Biochemist: The target has just one tryptophan, and it lies in the binding site. What protein is this, and what is set against it?

Structural biologist: It is an intein N-terminal splicing region from Wenyingzhuangia, possibly just one domain, facing a 68-residue minibinder. The structures are predictions, and every verdict on binding is computed from them rather than measured.

Biochemist: So we begin with these sequences.

Target: MTFYTKKTISLFFIIFSITFCFAQKKIERPTNTIVQSFIKKLPNNLKNLNLKDLRESKDSLNIRVWRLTKILTINCNNSVSSKYIKVDPKNPTVQPTPLYTDLNAKILLDSLVKNRILELKDDNYRVRGPEAYVIIIEIATKNNYRVVSFCSPNKDRSEDNKSVLNIIDIIDKTIKKEEEKLDH

Starting binder: MTEEELDALVRMYVFMFAIDEVRVFDDGDGQRDFLMKFENEQAYGVLRARRRDDGEYDPSFEIYRDDR

Predicted starting complex, target first:
Amino acid sequence: MTFYTKKTISLFFIIFSITFCFAQKKIERPTNTIVQSFIKKLPNNLKNLNLKDLRESKDSLNIRVWRLTKILTINCNNSVSSKYIKVDPKNPTVQPTPLYTDLNAKILLDSLVKNRILELKDDNYRVRGPEAYVIIIEIATKNNYRVVSFCSPNKDRSEDNKSVLNIIDIIDKTIKKEEEKLDH
Amino acid sequence: MTEEELDALVRMYVFMFAIDEVRVFDDGDGQRDFLMKFENEQAYGVLRARRRDDGEYDPSFEIYRDDR
């Protein structure tokens, strides 16, 4: 009786451990009010914009950069893909048409990683000045999901602020190149 | 930024964040402020905009914590 009980408990524990590993992704707790507020709205915004929920993603890496009206998603699994959309500010609850879906996603991803996008930490500085904006970055792996925010980043504030400014510049240059192709 | 673009920016904040209320204050002299109350009552976002001589706005955004 005891011998069978030990074998039964061990098998159950092994099965439970395997199931637990498949179902578990660590969702890091928000570190500030802006991130908390963003996450509270996120399920509805994902639905309205027809965007993948990165908290439940099985991809090896997902990165999503929110610049209010402009949203870039990079997905990495067997290959790298990207999707860039612009939300119509007059109708932000209407699902936007994807603007660019065939960026050079691998080159873009490599450039962002070189600029430390995967190493960013949340910034809690208040925004003030004529360039008032908020940048939200979702970073997801198979095991982890986190959100970082930057309010009007300034290169003199921190290394992470400098990195975010470089990241934005790379994204803008990539989008500008794609826009120039379409205008011809 | 035009007045239409400023209004659109406010709508994008309301879209992206959990905001209970937006109040607009216009001083009649080119200053427009948008108070955006976050649902948790611990913070307010204030978008402040001064109209320039060319008729466009220079917005700034600040977050204030409610000390309740």

How do they fit together?

Structural biologist: That tryptophan, Trp66, forms a hydrophobic patch with the target's Phe38, Leu68, Val134 and Ile136. The end of the binder's first helix and the following loop cover it with Met16 and Phe17. The binder's strands lie against the target helix bearing Thr33, Ile34 and Ser37, and reach across to Arg128.

Biochemist: The first trial changes the binder's phenylalanine 17 to alanine and glutamate 62 to aspartate. What happens?

Structural biologist: The pair ranks far lower, so the starting design remains the running best. Phe17 sits against the target's Ile34, Ser37, Phe38, Val134 and Ile136, while Glu62, on the last strand, forms a salt bridge with target Arg128. The variant has no reliable pose. Alanine could leave a cavity and aspartate could fall short of the arginine, but the two effects cannot be separated.

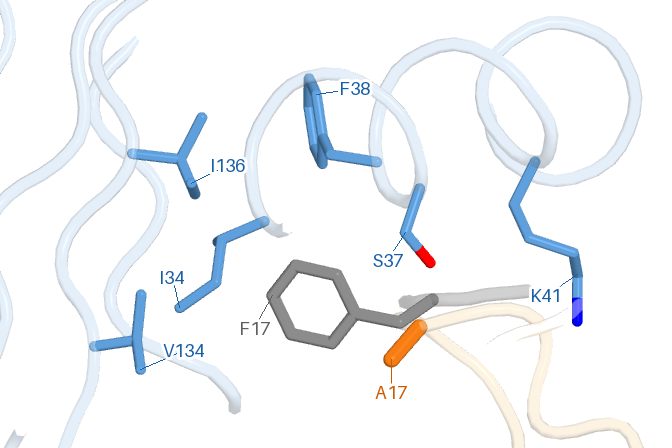
Phenylalanine 17 to alanine, laid onto the earlier pose near target Ile34, Phe38 and Val134, with the old side chain gray, the new one orange and target residues blue. Only one of the repeated predictions is pictured each time, with dashes for its possible hydrogen bonds; a bond that most other predictions lack is treated as absent in the text.

Biochemist: What about tyrosine 13 to phenylalanine with phenylalanine 61 to tyrosine?

Structural biologist: Together they are predicted to impair binding, and neither is kept. Tyr13, in the first helix, touches target Leu68, and Phe61, on the last strand, rests on target Ala132 and Val134. One ring loses a hydroxyl, the other gains one beside nonpolar groups, and the placement becomes uncertain. Either edit could be responsible.

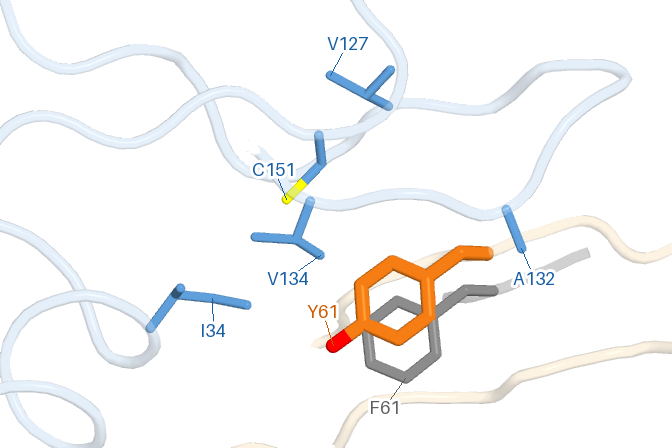
Phenylalanine 61 to tyrosine, with target Ile34, Ala132 and Val134.

Biochemist: And tyrosine 13 to phenylalanine with alanine 18 to glycine?

Structural biologist: That scores below the starting design and is dropped. Ala18, in the loop, hydrogen bonds through its backbone to target Ser37 and nestles against target Lys40 and Lys41. Glycine removes the methyl and may loosen the loop, but Tyr13 changes too, and with no dependable pose the cause stays open.

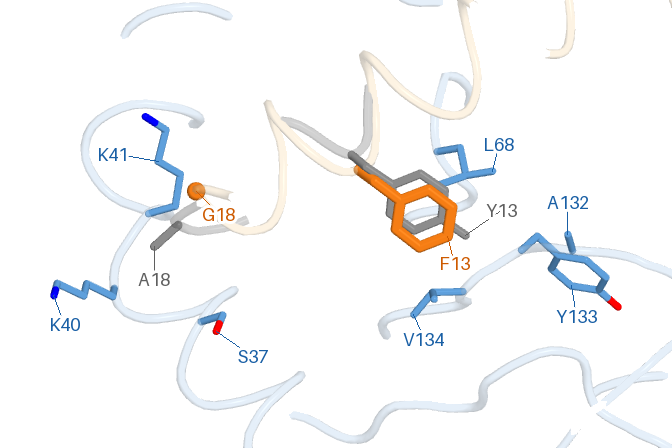
Tyrosine 13 to phenylalanine and alanine 18 to glycine, with target Ser37, Lys40, Lys41 and Leu68.

Biochemist: Next is the binder's glutamate 41 to leucine.

Structural biologist: It gives a large predicted gain and becomes the running best. The glutamate, in a loop between strands, has no consistent partner, whereas leucine lies against Gln36 and Ser37 on the target helix. Binder Phe15 also reaches target Trp66, although binder Glu39 loses its salt bridge to target Lys40. A nonpolar side chain probably covers this helix surface more favorably than a charge that prefers water.

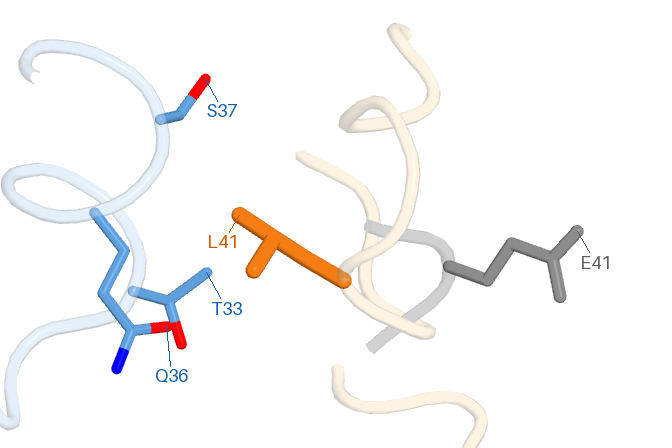
Glutamate 41 to leucine beside target Thr33, Gln36 and Ser37, with the old binder laid onto the new pose.

Biochemist: On that design, how does arginine 11 to isoleucine fare?

Structural biologist: It ranks far lower and is discarded. Arg11, in the first helix, leans on target Pro89 and Lys90. Isoleucine removes a positive charge near that lysine, which might seem helpful, yet the complex no longer settles into a clear arrangement. Arginine's reach or polar tip may matter more than the repulsion.

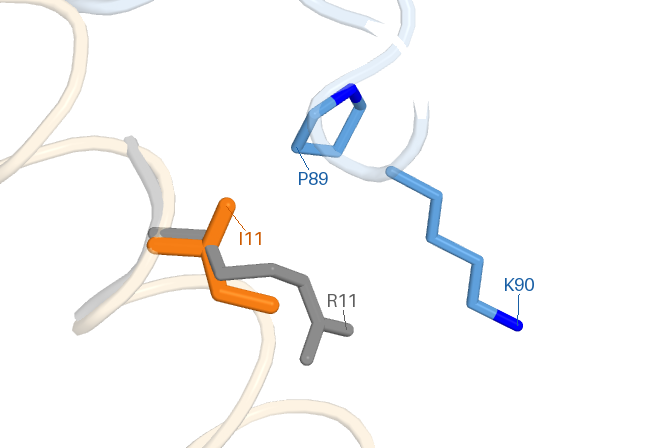
Arginine 11 to isoleucine, laid onto the earlier pose beside target Pro89 and Lys90.

Biochemist: What does alanine 18 to leucine do?

Structural biologist: It is expected to reduce affinity, so alanine stays. Leucine touches target Lys40 and Lys41, but the backbone-to-backbone hydrogen bond with target Ser37 disappears. Farther off, binder Arg11 loses contact with target Lys90. The extra bulk seems to nudge the loop out of its close fit.

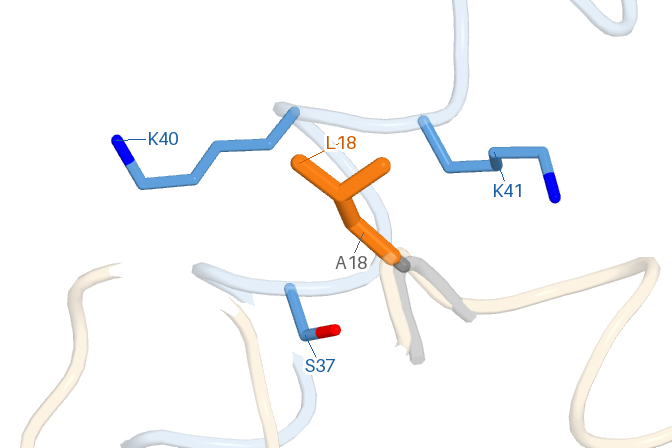
Alanine 18 to leucine, with target Ser37, Lys40 and Lys41.

Biochemist: And arginine 11 to leucine?

Structural biologist: The result is a large predicted loss, and arginine is retained. No trustworthy pose replaces the one with Arg11 against target Pro89 and Lys90. Leucine suits helices better than isoleucine does, so helix preference alone is an unlikely explanation. Both may simply be too short and nonpolar for this edge of the site.

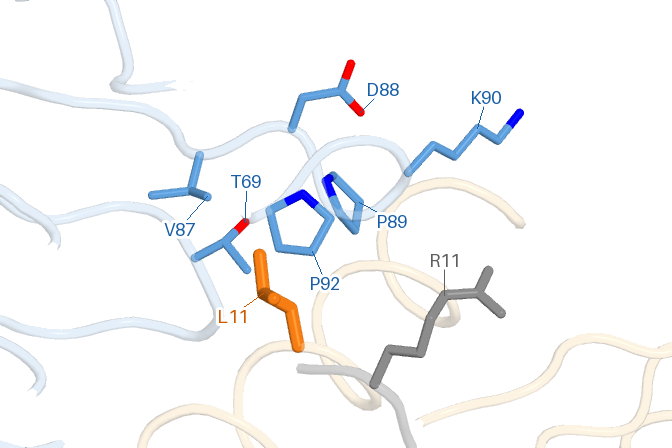
Arginine 11 to leucine, near target Val87, Pro89 and Lys90.

Biochemist: How about phenylalanine 17 to glutamine?

Structural biologist: That scores far below the running best and goes no further. The ring lies among the target's Ile34, Phe38, Val134 and Ile136, and with glutamine the binder's position is unresolved. An amide there would presumably give up water without finding hydrogen-bond partners.

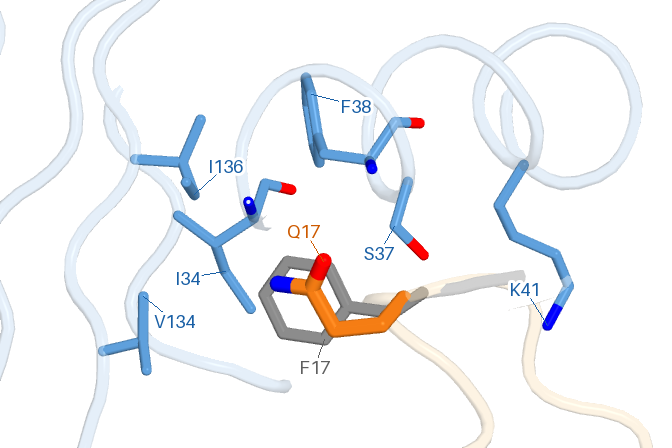
Phenylalanine 17 to glutamine, laid onto the earlier pose among target Ile34, Phe38, Val134 and Ile136.

Biochemist: And phenylalanine 17 to leucine?

Structural biologist: Leucine is predicted to improve binding and joins Leu41 in the running best. It keeps the contacts with target Ile34, Ser37 and Phe38 but no longer reaches Val134 or Ile136. Meanwhile binder Met16 picks up target Val134, and binder Phe15 picks up target Ile71. A somewhat smaller hydrophobic group may let its neighbors settle more closely.

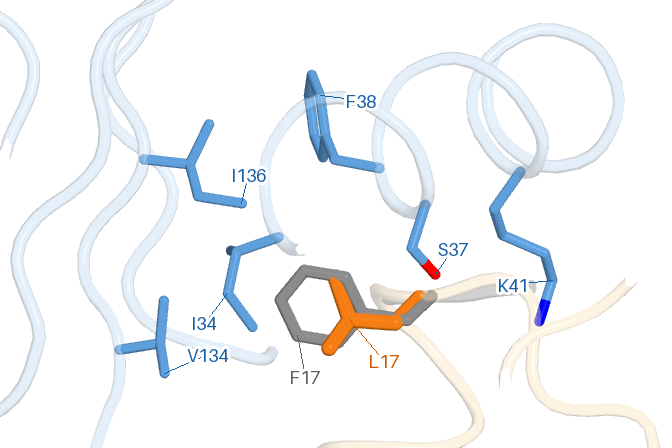
Phenylalanine 17 to leucine, with target Ile34, Ser37, Phe38 and Val134.

Biochemist: From there, what about leucine 17 to tyrosine?

Structural biologist: It ranks far lower, so leucine remains. In place of leucine's fit against target Ile34, Ser37 and Phe38, there is no convincing pose. Tyrosine restores the ring's bulk and adds a hydroxyl. Taken together, the variants suggest that this pocket favors a medium-sized, wholly nonpolar side chain.

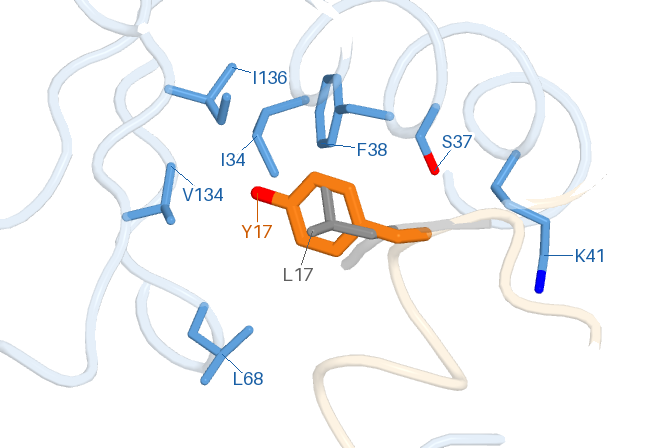
Leucine 17 to tyrosine, among target Ile34, Phe38, Val134 and Ile136.

Biochemist: Now the binder's own phenylalanine 38 to tryptophan.

Structural biologist: This is expected to reduce affinity sharply and is set aside. The phenylalanine extends from the second strand onto target Thr33 and Ser37. The larger indole may not fit between the binder's sheet and that helix, though the variant's placement is too uncertain to show it.

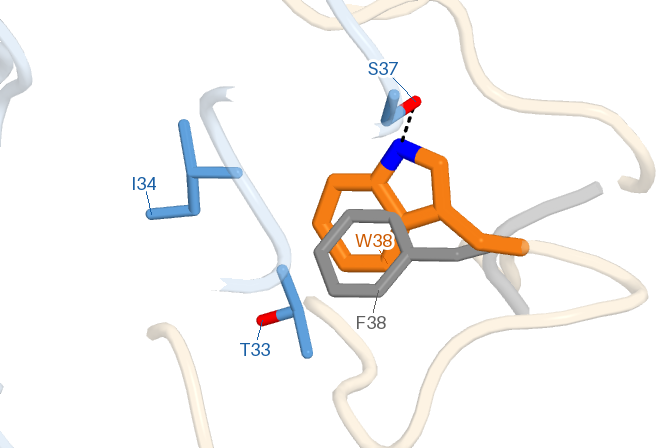
The binder's phenylalanine 38 to tryptophan, with target Thr33, Ile34 and Ser37.

Biochemist: What comes of isoleucine 63 to leucine?

Structural biologist: It ranks about level, and the running best keeps isoleucine. From the last strand, both side chains touch target Thr33 and Ile34. Leucine adds target Val127, and binder Phe38 regains target Ile34, with no evident benefit. The spot appears to accept either shape.

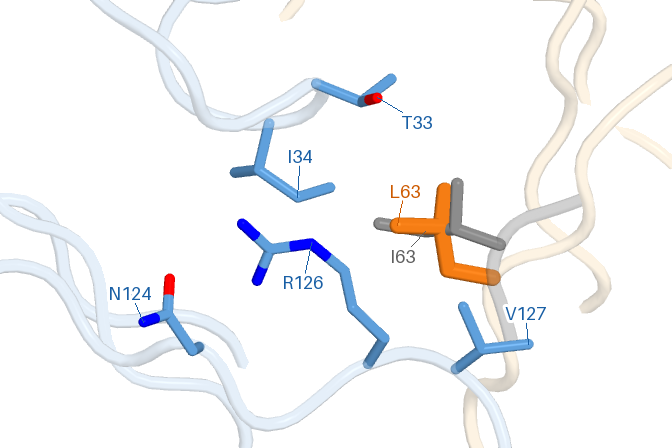
Isoleucine 63 to leucine, with target Thr33, Ile34 and Val127.

Biochemist: Next come methionine 16 to leucine and arginine 65 to proline.

Structural biologist: The pair scores above the running best, and both edits are carried forward. At the helix end, Leu16 meets the same target residues as methionine: Phe38, Trp66, Leu68, Val134 and Ile136. Arg65, on the last strand, only grazes target Thr33, and proline has no lasting contact. Both new residues are less flexible, which might help, but the contacts do not explain the result and neither edit can take the credit alone.

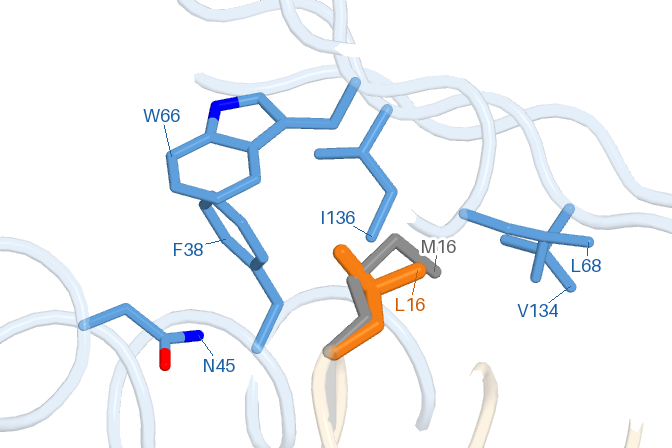
Methionine 16 to leucine, among target Phe38, Trp66, Leu68, Val134 and Ile136.

Biochemist: What about alanine 8 to glycine with aspartate 58 to lysine?

Structural biologist: Predicted binding is essentially unchanged, and neither is adopted. Position 8, in the first helix, just brushes target Pro89 either way. On the fourth strand, Lys58 rests on target Pro130, which the aspartate hardly reaches. Both look peripheral, although opposing effects could cancel.

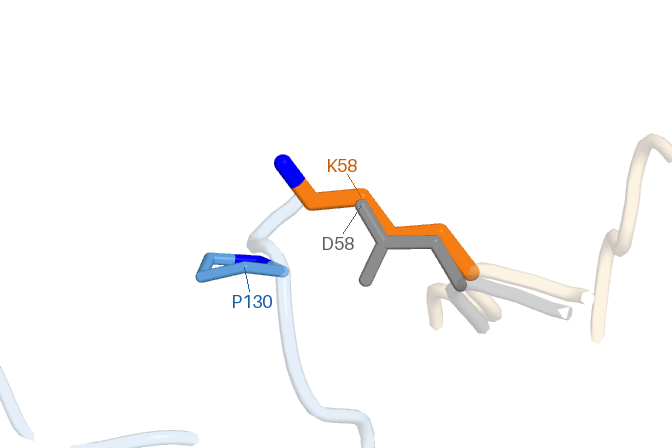
Aspartate 58 to lysine, beside target Pro130.

Biochemist: And tyrosine 13 to phenylalanine by itself?

Structural biologist: It brings a large predicted loss, so tyrosine stays. In the running best, Tyr13 lies against target Leu68 and Val134 and hydrogen bonds to the backbone of target Ala132. Phenylalanine lacks only the hydroxyl, yet yields no reliable pose, which suggests that this bond anchors the binder. The edit may also have contributed to the earlier paired losses, though the bond is not seen in the starting design.

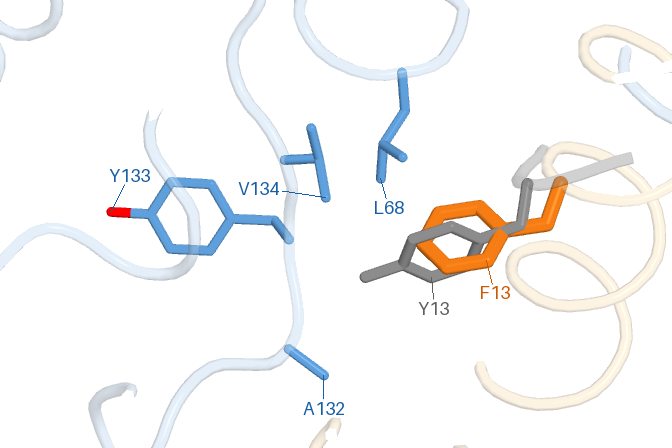
Tyrosine 13 to phenylalanine, laid onto the earlier pose with target Leu68, Ala132 and Val134.

Biochemist: How does alanine 43 to serine compare?

Structural biologist: It scores about the same and is not taken up. Alanine, on the third strand, scarcely meets target Thr33, while serine touches it and forms a hydrogen bond. That bond may merely replace one to water, leaving little net benefit.

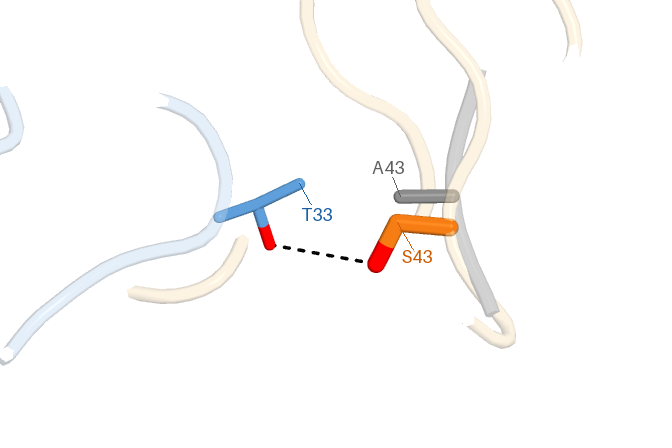
Alanine 43 to serine, beside target Thr33.

Biochemist: And leucine 41 to proline?

Structural biologist: Proline is predicted to impair binding, so leucine is kept. Proline still touches target Gln36 but loses Ser37, and binder Ala18 shifts its packing from target Lys41 to Ser37. The compact ring probably covers less of the helix, and it may also constrain the loop.

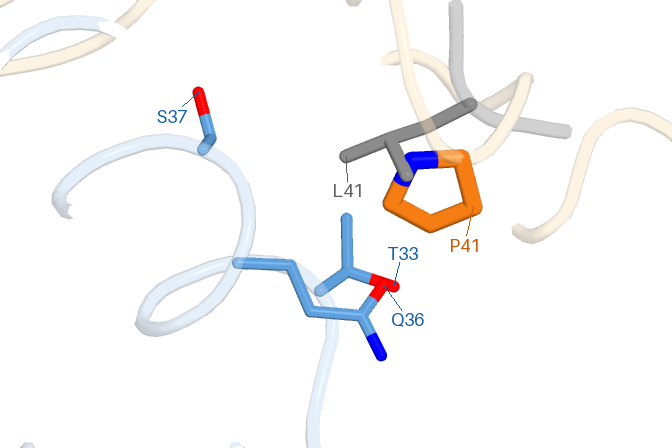
Leucine 41 to proline, with target Thr33, Gln36 and Ser37.

Biochemist: Which design comes out best overall?

Structural biologist: The one with methionine 16 to leucine, phenylalanine 17 to leucine, glutamate 41 to leucine and arginine 65 to proline. It ranks far higher than the start, and its interface is predicted with confidence.

Final binder: MTEEELDALVRMYVFLLAIDEVRVFDDGDGQRDFLMKFENLQAYGVLRARRRDDGEYDPSFEIYPDDR

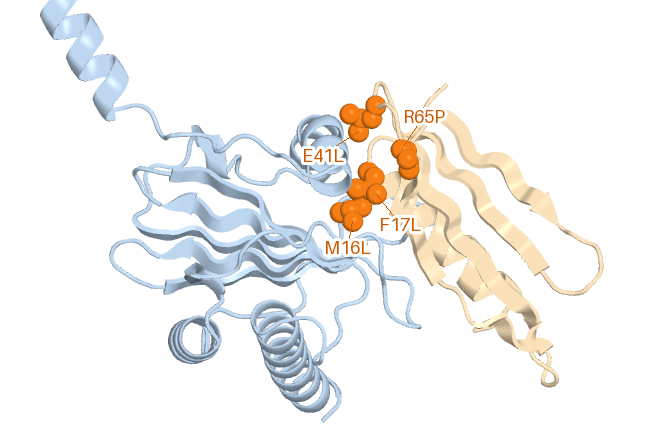
The whole final complex, with the target pale blue, the binder pale orange and the side chains that differ from the start as orange spheres.

Biochemist: So what does this target want from a binder?

Structural biologist: The predictions favor a closely fitted hydrophobic center, with binder Phe15, Leu16 and Leu17 covering the patch around target Trp66 and Phe38. Around it, they favor Tyr13 with its hydroxyl on the target's Ala132 backbone, a small Ala18 that keeps the loop against target Ser37, and Arg11 beside target Pro89 and Lys90. Along the target helix, binder Leu41 and Phe38 supply nonpolar cover, and position 63 takes isoleucine or leucine. Binder Phe61 and the salt bridge from Glu62 to target Arg128 persist, though neither is tested alone.

The models argue against tiny, polar or oversized side chains at binder position 17, leucine or isoleucine at 11, loss of the hydroxyl at 13, added bulk at 18 or 38, and glutamate or proline at 41. Extra contacts at the rim do not by themselves bring a predicted gain.